# Mutations at the interface of a nanobody with ribonuclease VapC

The target was ribonuclease VapC from unclassified Betaproteobacteria, and the sequence used may represent one domain of the protein. The binding site combined hydrophobic and basic side chains on helices with accessible backbone groups in the adjoining loops. The binder was a 125-residue nanobody (VHH).

Target sequence: MLVDTGPLVALFHARDRHHEAAKAILQSNPAALVSTWPVITEACHFLGQAGKRALLAFIRRGGLRLEGLTVDDVPQIDELLVRYEKMDFADATLVLAAEKTGISEIFTVDRRDFETHRTRSGRRFRLLLA

Starting nanobody: QVQLQESGGGLVQAGGSLRLSCAASGRISIIYLIGWFRQAPGKEREFVAAIEWDSGSTKYVDSVKGRFTISRDNSKNTVYLEMNSLKPEDTAVYYCGASILGFGPPDDDSSYLYWGQGTQVTVSS

Modelled complex:
Amino acid sequence: MLVDTGPLVALFHARDRHHEAAKAILQSNPAALVSTWPVITEACHFLGQAGKRALLAFIRRGGLRLEGLTVDDVPQIDELLVRYEKMDFADATLVLAAEKTGISEIFTVDRRDFETHRTRSGRRFRLLLA
Amino acid sequence: QVQLQESGGGLVQAGGSLRLSCAASGRISIIYLIGWFRQAPGKEREFVAAIEWDSGSTKYVDSVKGRFTISRDNSKNTVYLEMNSLKPEDTAVYYCGASILGFGPPDDDSSYLYWGQGTQVTVSS
């Protein structure tokens, strides 16, 4: 499943209001976790140093796979930002990662973040809400 | 992400020994800690011992120090709890738990996301 900023902050911050719900999603879901570096950058803005280090160590252990970006991806990211006026860059990178991997499940804390987004083929995302 | 199965429980006389096993499967590379906890009837679950998966660093509750040893077999993805000089007070269901997030105290059960179903240890007089 693809992982948004909210769940990463929730998992790696014990006092986050979504901490227990985010843990429950991990407990009940065997799927590999996938994200992008822009999402990691956003999560680190909300985490203290201990949380940042724990997140990076989790990535190093293979807990979260990161889908890479190249300059060749820029046209598709731009198309997404044109199509979805309120979409931010990190969200665009997750939609792109969904295209590249074929993953349609997104782990998020807010239904509104991906509810209306579609792949190029018109596939909807299945949201796992923390 | 991680599945755990305990084994090795049973009935033993006071002063006896048992070895519990916690077999890990699934995405074992993401395991940070394995911990043993126990719950006697009518009591809260309590910490017994923990081992850091990679380093082998250990922690014990004071009441079991010198009697219990936690260890890991790298070849079998299994953590053991060697229990010696058993007392009737050690009677409980023993659970193993796995932590994957890399933070939180090893002696706090909220640090552990995945749990086995437990194995009964009964120590008779």
């Amino acid at each position: 499943m693809l992982v948004d900023t909210g769940p990463l902050v929730a998992l790696f911050h014990a006092r986050d209001r979504h901490h227990e719900a985010a843990k429950a999603i991990l407990q009940s879901n065997p799927a590999a976790l996938v994200s992008t570096w822009p999402v990691i950058t956003e999560a680190c803005h909300f985490l203290g140093q201990a949380g940042k280090r724990a997140l990076l160590a989790f990535i190093r252990r293979g807990g979260l796979r990161l889908e890479g970006l190249t300059v060749d991806d820029v046209p598709q990211i731009d198309e997404l930002l044109v199509r979805y006026e309120k979409m931010d860059f990190a969200d665009a990178t997750l939609v792109l990662a969904a295209e590249k991997t074929g993953i349609s499940e997104i782990f998020t804390v807010d239904r509104r973040d991906f509810e209306t987004h579609r792949t190029r083929s018109g596939r909807r995302f299945r949201l796992l809400l923390a | 992400q991680v599945q755990l199965q305990e084994s090795g429980g049973g009935l033993v006389q006071a002063g006896g020994s048992l070895r519990l096993s916690c077999a890990a499967s699934g995405r074992i590379s993401i395991i940070y800690l394995i911990g043993w906890f126990r719950q006697a009837p009518g009591k809260e679950r309590e910490f017994v011992a923990a081992i850091e998966w990679d380093s082998g660093s250990t922690k014990y509750v004071d009441s079991v120090k010198g009697r219990f040893t936690i260890s890991r077999d790298n070849s079998k993805n299994t953590v053991y709890l060697e229990m010696n000089s058993l007392k009737p007070e050690d009677t409980a269901v023993y659970y193993c738990g796995a932590s994957i997030l890399g933070f939180g105290p090893p002696d706090d059960d909220s640090s552990y996301l995945y749990w086995g179903q437990g194995t009964q240890v009964t120590v008779s007089s």

Residues were numbered sequentially along each chain, not by an antibody scheme. All structures and outcomes described here were computed, and no affinity was measured.

In the starting model, the nanobody's CDR3 lay against target L11, F12, H19, K23, L26, Q27 and F58. CDR1 met the target's R61–G63 segment, and framework residue Q1 hydrogen-bonded to the backbone of target N29 and A31. Each mutant was compared with the parent sequence, meaning the best design up to that point. Mutations always refer to the nanobody.

## Contacts around target K23, F12 and R60

In Y32S/S110F, the CDR1 tyrosine being replaced had only grazed target R61, while the CDR3 serine had made a backbone hydrogen bond to target K23. The pair was predicted to diminish binding and was discarded. S32 and F110 kept those same contacts, and nanobody F103 additionally reached target A54. The contacts did not explain the decline, which could have come from either mutation.

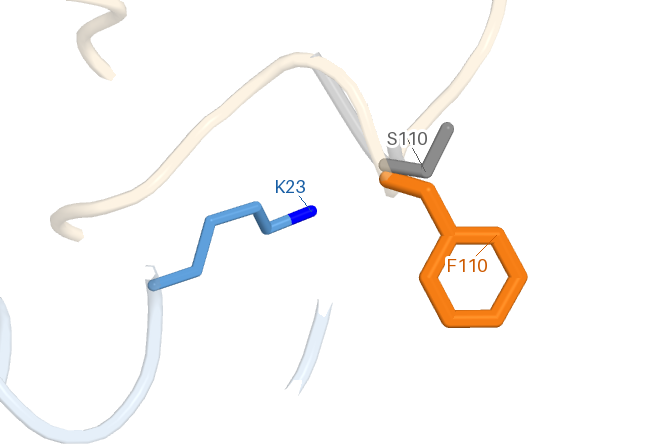
S110F beside target K23, with the old side chain in gray, the new one in orange and target residues in blue. Only one of the repeated predictions is pictured each time, with dashes for its possible hydrogen bonds; the text counts only contacts that most of the models share.

D54E/F103L altered a CDR2 aspartate with no persistent target contact and a CDR3 phenylalanine that rested against target L11, F12 and H19. This mutant was predicted to stabilize the complex and became the parent sequence. E54 formed a salt bridge with target R60, plausibly because its extra methylene brought the carboxylate within reach. L103 retained only the contact with target F12. Either the new charge pair or an easier fit for the smaller side chain could have been responsible.

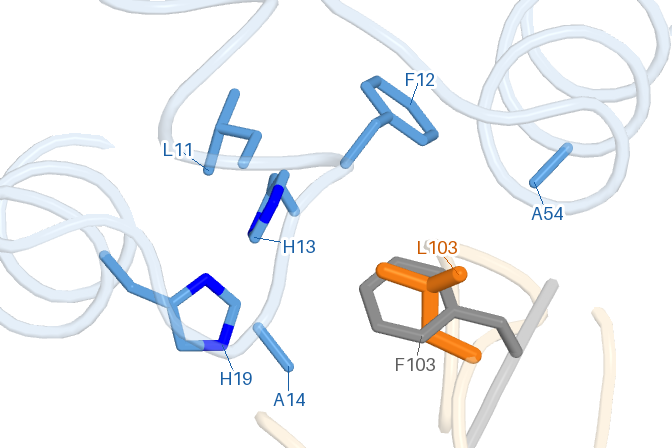
F103L among target L11, F12, H13, A14, H19 and A54.

I30S/E54Q replaced the partner of target R60 together with CDR1 residue I30, which lay against target G63 and made a backbone hydrogen bond to R61. Predicted binding was essentially unchanged, so the parent sequence was kept. S30 preserved the hydrogen bond but left G63, and the uncharged Q54 had no lasting contact. Nanobody R27 traded its bond to the target G62 backbone for contact with target A32. The salt bridge thus appeared dispensable here, unless the change at position 30 offset its loss.

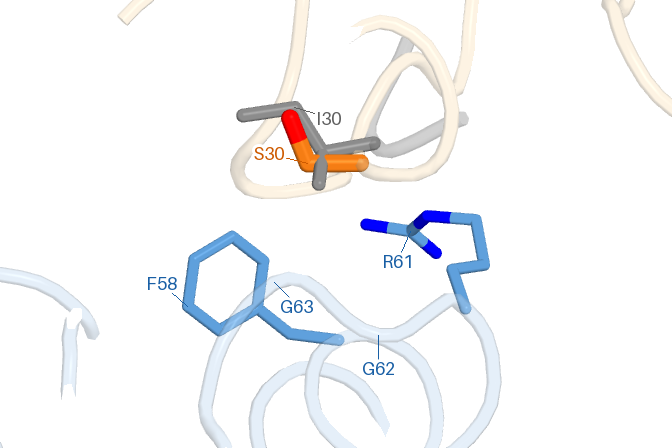
I30S near target F58, R61, G62 and G63.

## CDR3 along the target helices

L101F enlarged a CDR3 leucine that sat against target L11 and F12. The predicted effect was negative, and leucine was retained. The phenylalanine kept those neighbors and extended to target L26 and F58, but nanobody Y114 lost its hydrogen bond to the L26 backbone. Wider hydrophobic contact was therefore no guarantee of improvement. The rigid ring may have suited this patch less well than a branched aliphatic side chain.

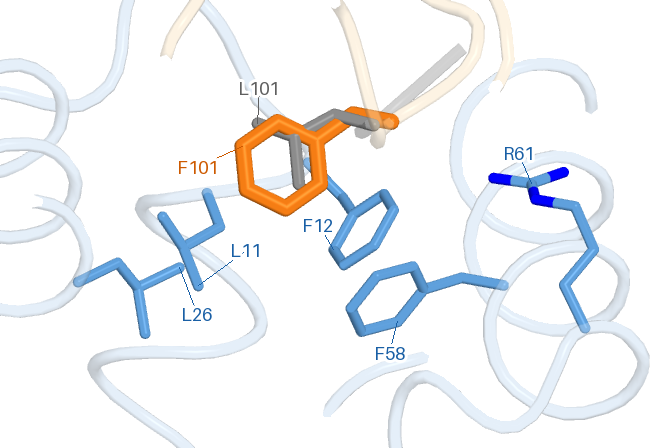
L101F with target L11, F12, L26, F58 and R61.

D109E lengthened a CDR3 aspartate that had no regular contact with the target. It was predicted neither to boost nor to diminish binding and was not adopted. E109 also stayed clear of the target, as might be expected for a charge-preserving change outside the contact surface.

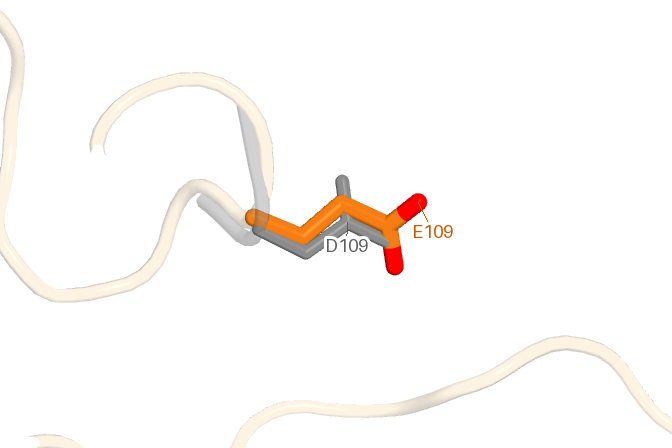
D109E, with no target residue close enough to be drawn.

S110R changed a serine that, in this parent sequence, only brushed target K23. The predicted effect was neutral, and serine remained. R110 made a backbone hydrogen bond to K23. Because serine and phenylalanine had also supported that bond in earlier models, it probably depended little on the side chain.

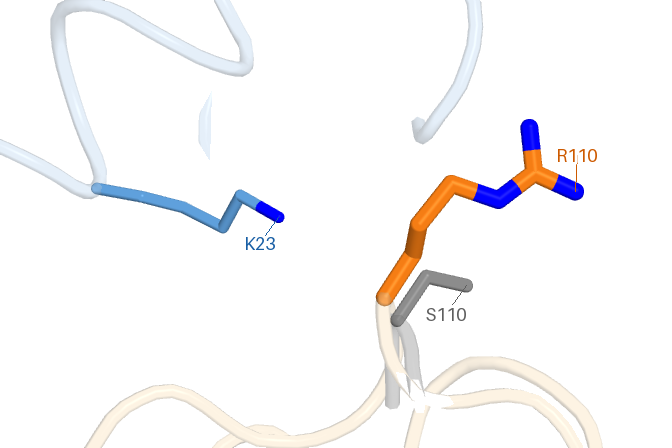
S110R next to target K23.

## CDR1 and CDR3 from target L11 to G63

R27T/L101Q removed the CDR1 arginine that hydrogen-bonded to the target G62 backbone and the leucine that met target L11 and F12. Together they were predicted to destabilize the complex, and neither was kept. T27 merely skimmed G62, while Q101 had only faint contacts with target F12, A54, A57 and R61.

The binder also shifted. Nanobody Q1 exchanged its bonds to target N29 and A31 for a bond to the G63 backbone and contact with target L33. Nanobody I30 rested against R61 but lost its hydrogen bond. A polar amide was probably a poor match for the hydrophobic patch, although R27T may have contributed.

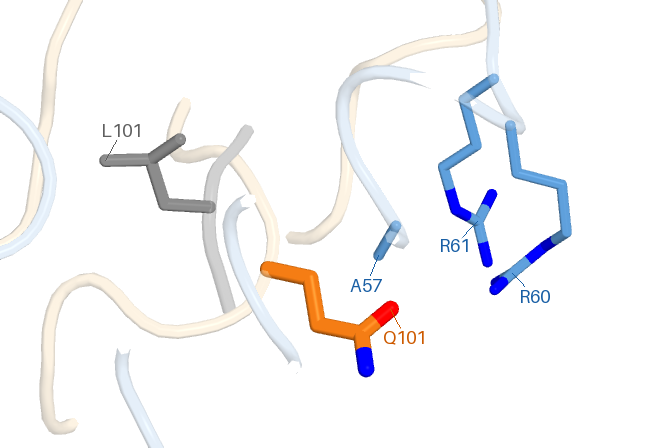
L101Q near target A57, R60 and R61, with the old binder superimposed on the new pose.

R27Q/L113Y again replaced the arginine bonded to target G62. It also replaced CDR3 residue L113, which lay along target K23 and L26 and made a backbone hydrogen bond to target Q27. The complex was predicted to be about as stable as before, and the parent sequence stood.

Nanobody Q27 had no sustained contact, whereas Y113 kept the leucine's interactions and added packing against target Q27. Nanobody Q1 reached target P30 and L101 reached target F58, but Y114 lost its bond to target L26 and its packing against target Q27. Gains and losses may have canceled. The result also suggested that the G62 bond was not essential.

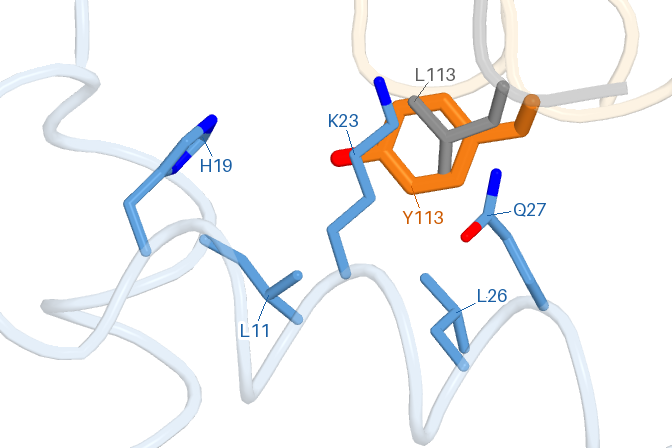
L113Y with target L11, H19, K23, L26 and Q27.

## CDR3 and its surroundings near target F12 and K23

L103V/G104I involved neighboring CDR3 residues, a leucine touching target F12 and a glycine with no consistent target contact. The pair was predicted to boost binding, and both mutations were carried forward. V103 still met F12, and I104 supplied new hydrophobic contact with target A14. Elsewhere, nanobody Q1 gained target P30 and L101 gained target K23, while Y114 ceased to lie against target Q27. The isoleucine may have extended the buried surface, and the β-branched residues may have stiffened the loop. Their contributions were not separated.

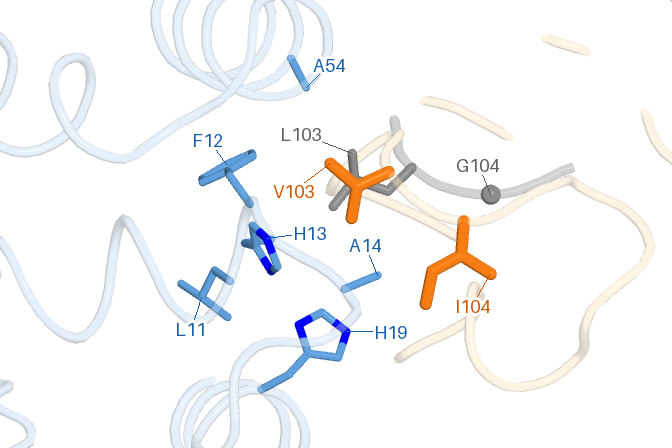
L103V/G104I among target L11, F12, H13, A14, H19 and A54.

D109E/S110R was then made in the updated parent sequence, where D109 lay away from the target and S110 made a backbone hydrogen bond to target K23. No appreciable change in binding was predicted, and the pair was set aside. E109 found no partner and R110 preserved the bond, in keeping with the behavior of the single mutants.

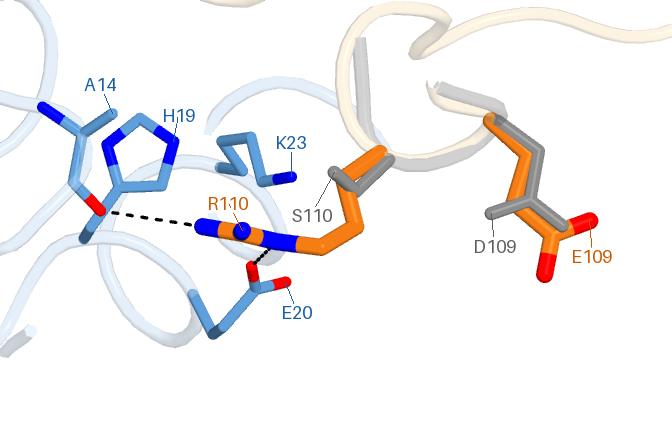
D109E/S110R near target A14, H19, E20 and K23.

S99D introduced a negative charge at a CDR3 serine that had no persistent target contact. The predicted effect was positive, and this mutant became the parent sequence. D99 made no steady contact either, so the contacts left the gain unexplained. The aspartate might have favored the bound loop shape or complemented the site's basic residues from a distance.

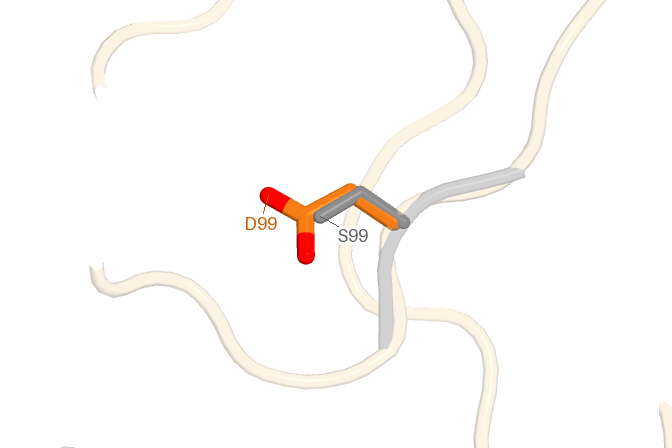
S99D, with no target residue within drawing range.

## CDR1 and the target's R61–G63 segment

I30W/L101Y placed aromatic rings at two aliphatic positions. I30 had met target G63 and made a backbone hydrogen bond to R61, and L101 had touched target L11, F12 and K23. The mutant was predicted to destabilize the complex substantially and was dropped.

W30 kept the isoleucine's contacts and added target L33 and F58, but Y101 retained only L11. The bonds from nanobody Q1 to target A31 and from nanobody R27 to target G62 disappeared. The bulky rings may have forced the loops out of position. A poor fit at 101 would agree with L101F, although the tryptophan's share remained unknown.

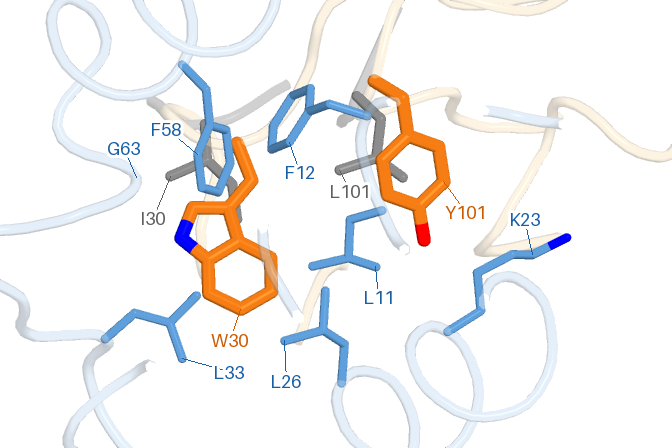
I30W/L101Y with target L11, F12, K23, L26, L33, F58 and G63.

I30D/E54D put aspartate in place of both the isoleucine beside target R61 and G63 and the glutamate paired with target R60. Binding was predicted to diminish sharply, so the parent sequence was retained. D30 kept the backbone bond to R61 but lay against target F58 instead of G63. D54 lost the salt bridge and only grazed R61.

Nanobody Q1 switched its bond from target A31 to the target Q27 backbone, nanobody R27 switched from G62 to the A31 backbone, and nanobody S29 lost its bond to the R61 backbone. Since I30S/E54Q had lost the salt bridge without a net penalty, a charge placed against hydrophobic F58 was a plausible cause, though it was not tested alone.

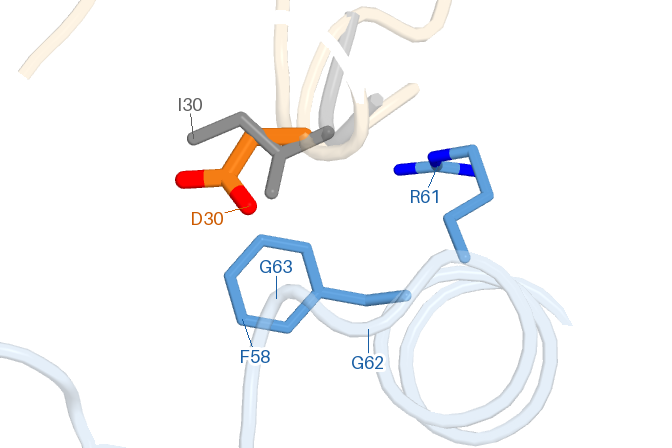
I30D beside target F58, R61, G62 and G63.

I28T/L33A trimmed two hydrophobic CDR1 residues, neither of which regularly touched the target. The predicted effect was negligible, and the mutations were not taken up. T28 and A33 likewise made no lasting contacts, suggesting that these positions contributed little to recognition.

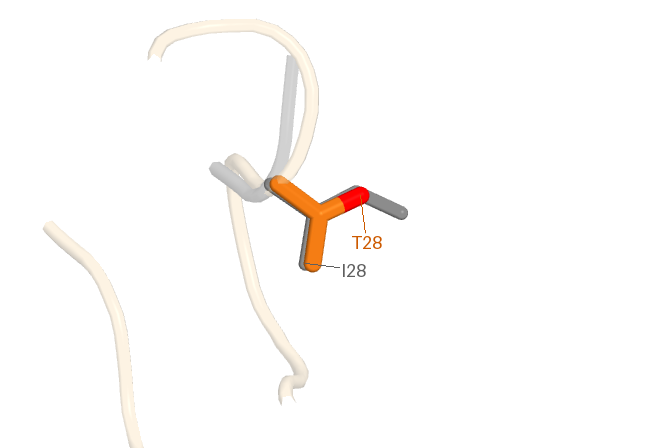
I28T, with no target residue near enough to be shown.

I30K/Y114F changed the isoleucine at target R61 and G63 along with the CDR3 tyrosine that hydrogen-bonded to the target L26 backbone. This combination was predicted to diminish binding and was not kept. K30 preserved the isoleucine's contacts, while F114, lacking the hydroxyl, lost the L26 bond and rested against target Q27. Nanobody Q1 and R27 again lost their bonds to target A31 and G62. A lysine near target R61 may have been electrostatically unfavorable, but the missing hydroxyl could also have mattered.

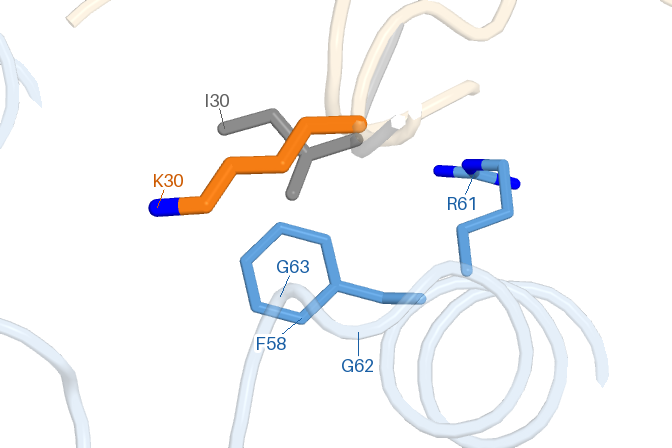
I30K near target F58, R61, G62 and G63.

## The assembled interface

The best design overall carried D54E/S99D/F103V/G104I relative to the start. It was predicted to stabilize the complex far more than the starting nanobody did, and its interface was modelled with confidence.

Final nanobody: QVQLQESGGGLVQAGGSLRLSCAASGRISIIYLIGWFRQAPGKEREFVAAIEWESGSTKYVDSVKGRFTISRDNSKNTVYLEMNSLKPEDTAVYYCGADILGVIPPDDDSSYLYWGQGTQVTVSS

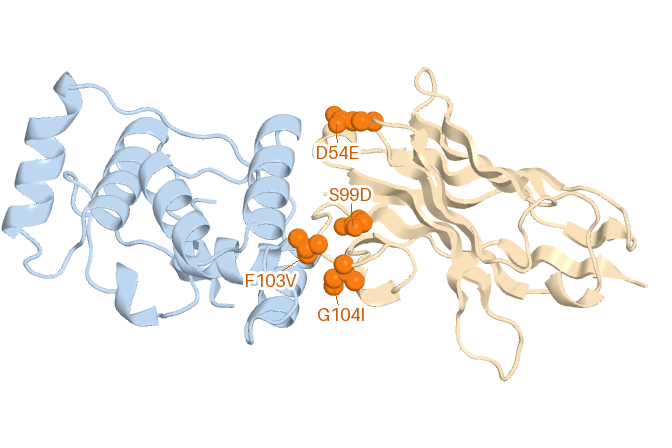
The whole final complex, with the target in pale blue, the nanobody in pale orange and side chains that differ from the start as orange spheres.

The predictions favored an aliphatic CDR3 surface, with I100 against target F58, L101 against L11, F12 and K23, V103 against F12 and I104 against A14. Nanobody L113 covered target K23, L26 and Q27, and tyrosine was tolerated there in a double mutant. Aspartate was preferred to serine at nanobody position 99 despite making no direct contact. Glutamate at position 54 reached target R60, although its benefit was never isolated.

Hydrogen bonds involving backbone groups surrounded this core. They linked nanobody Q1 to target N29 and A31, R27 to G62, S29, I30 and I100 to R61, S110 to K23, L113 to Q27 and Y114 to L26. Nanobody positions 28, 33, 109 and 110 offered no predicted gain from the substitutions tried.

The predictions argued most consistently for keeping leucine at position 101, where every mutant bearing an aromatic or polar replacement fared worse. They also favored a modest, uncharged side chain at position 30 over tryptophan, aspartate or lysine, although all of that evidence came from double mutants.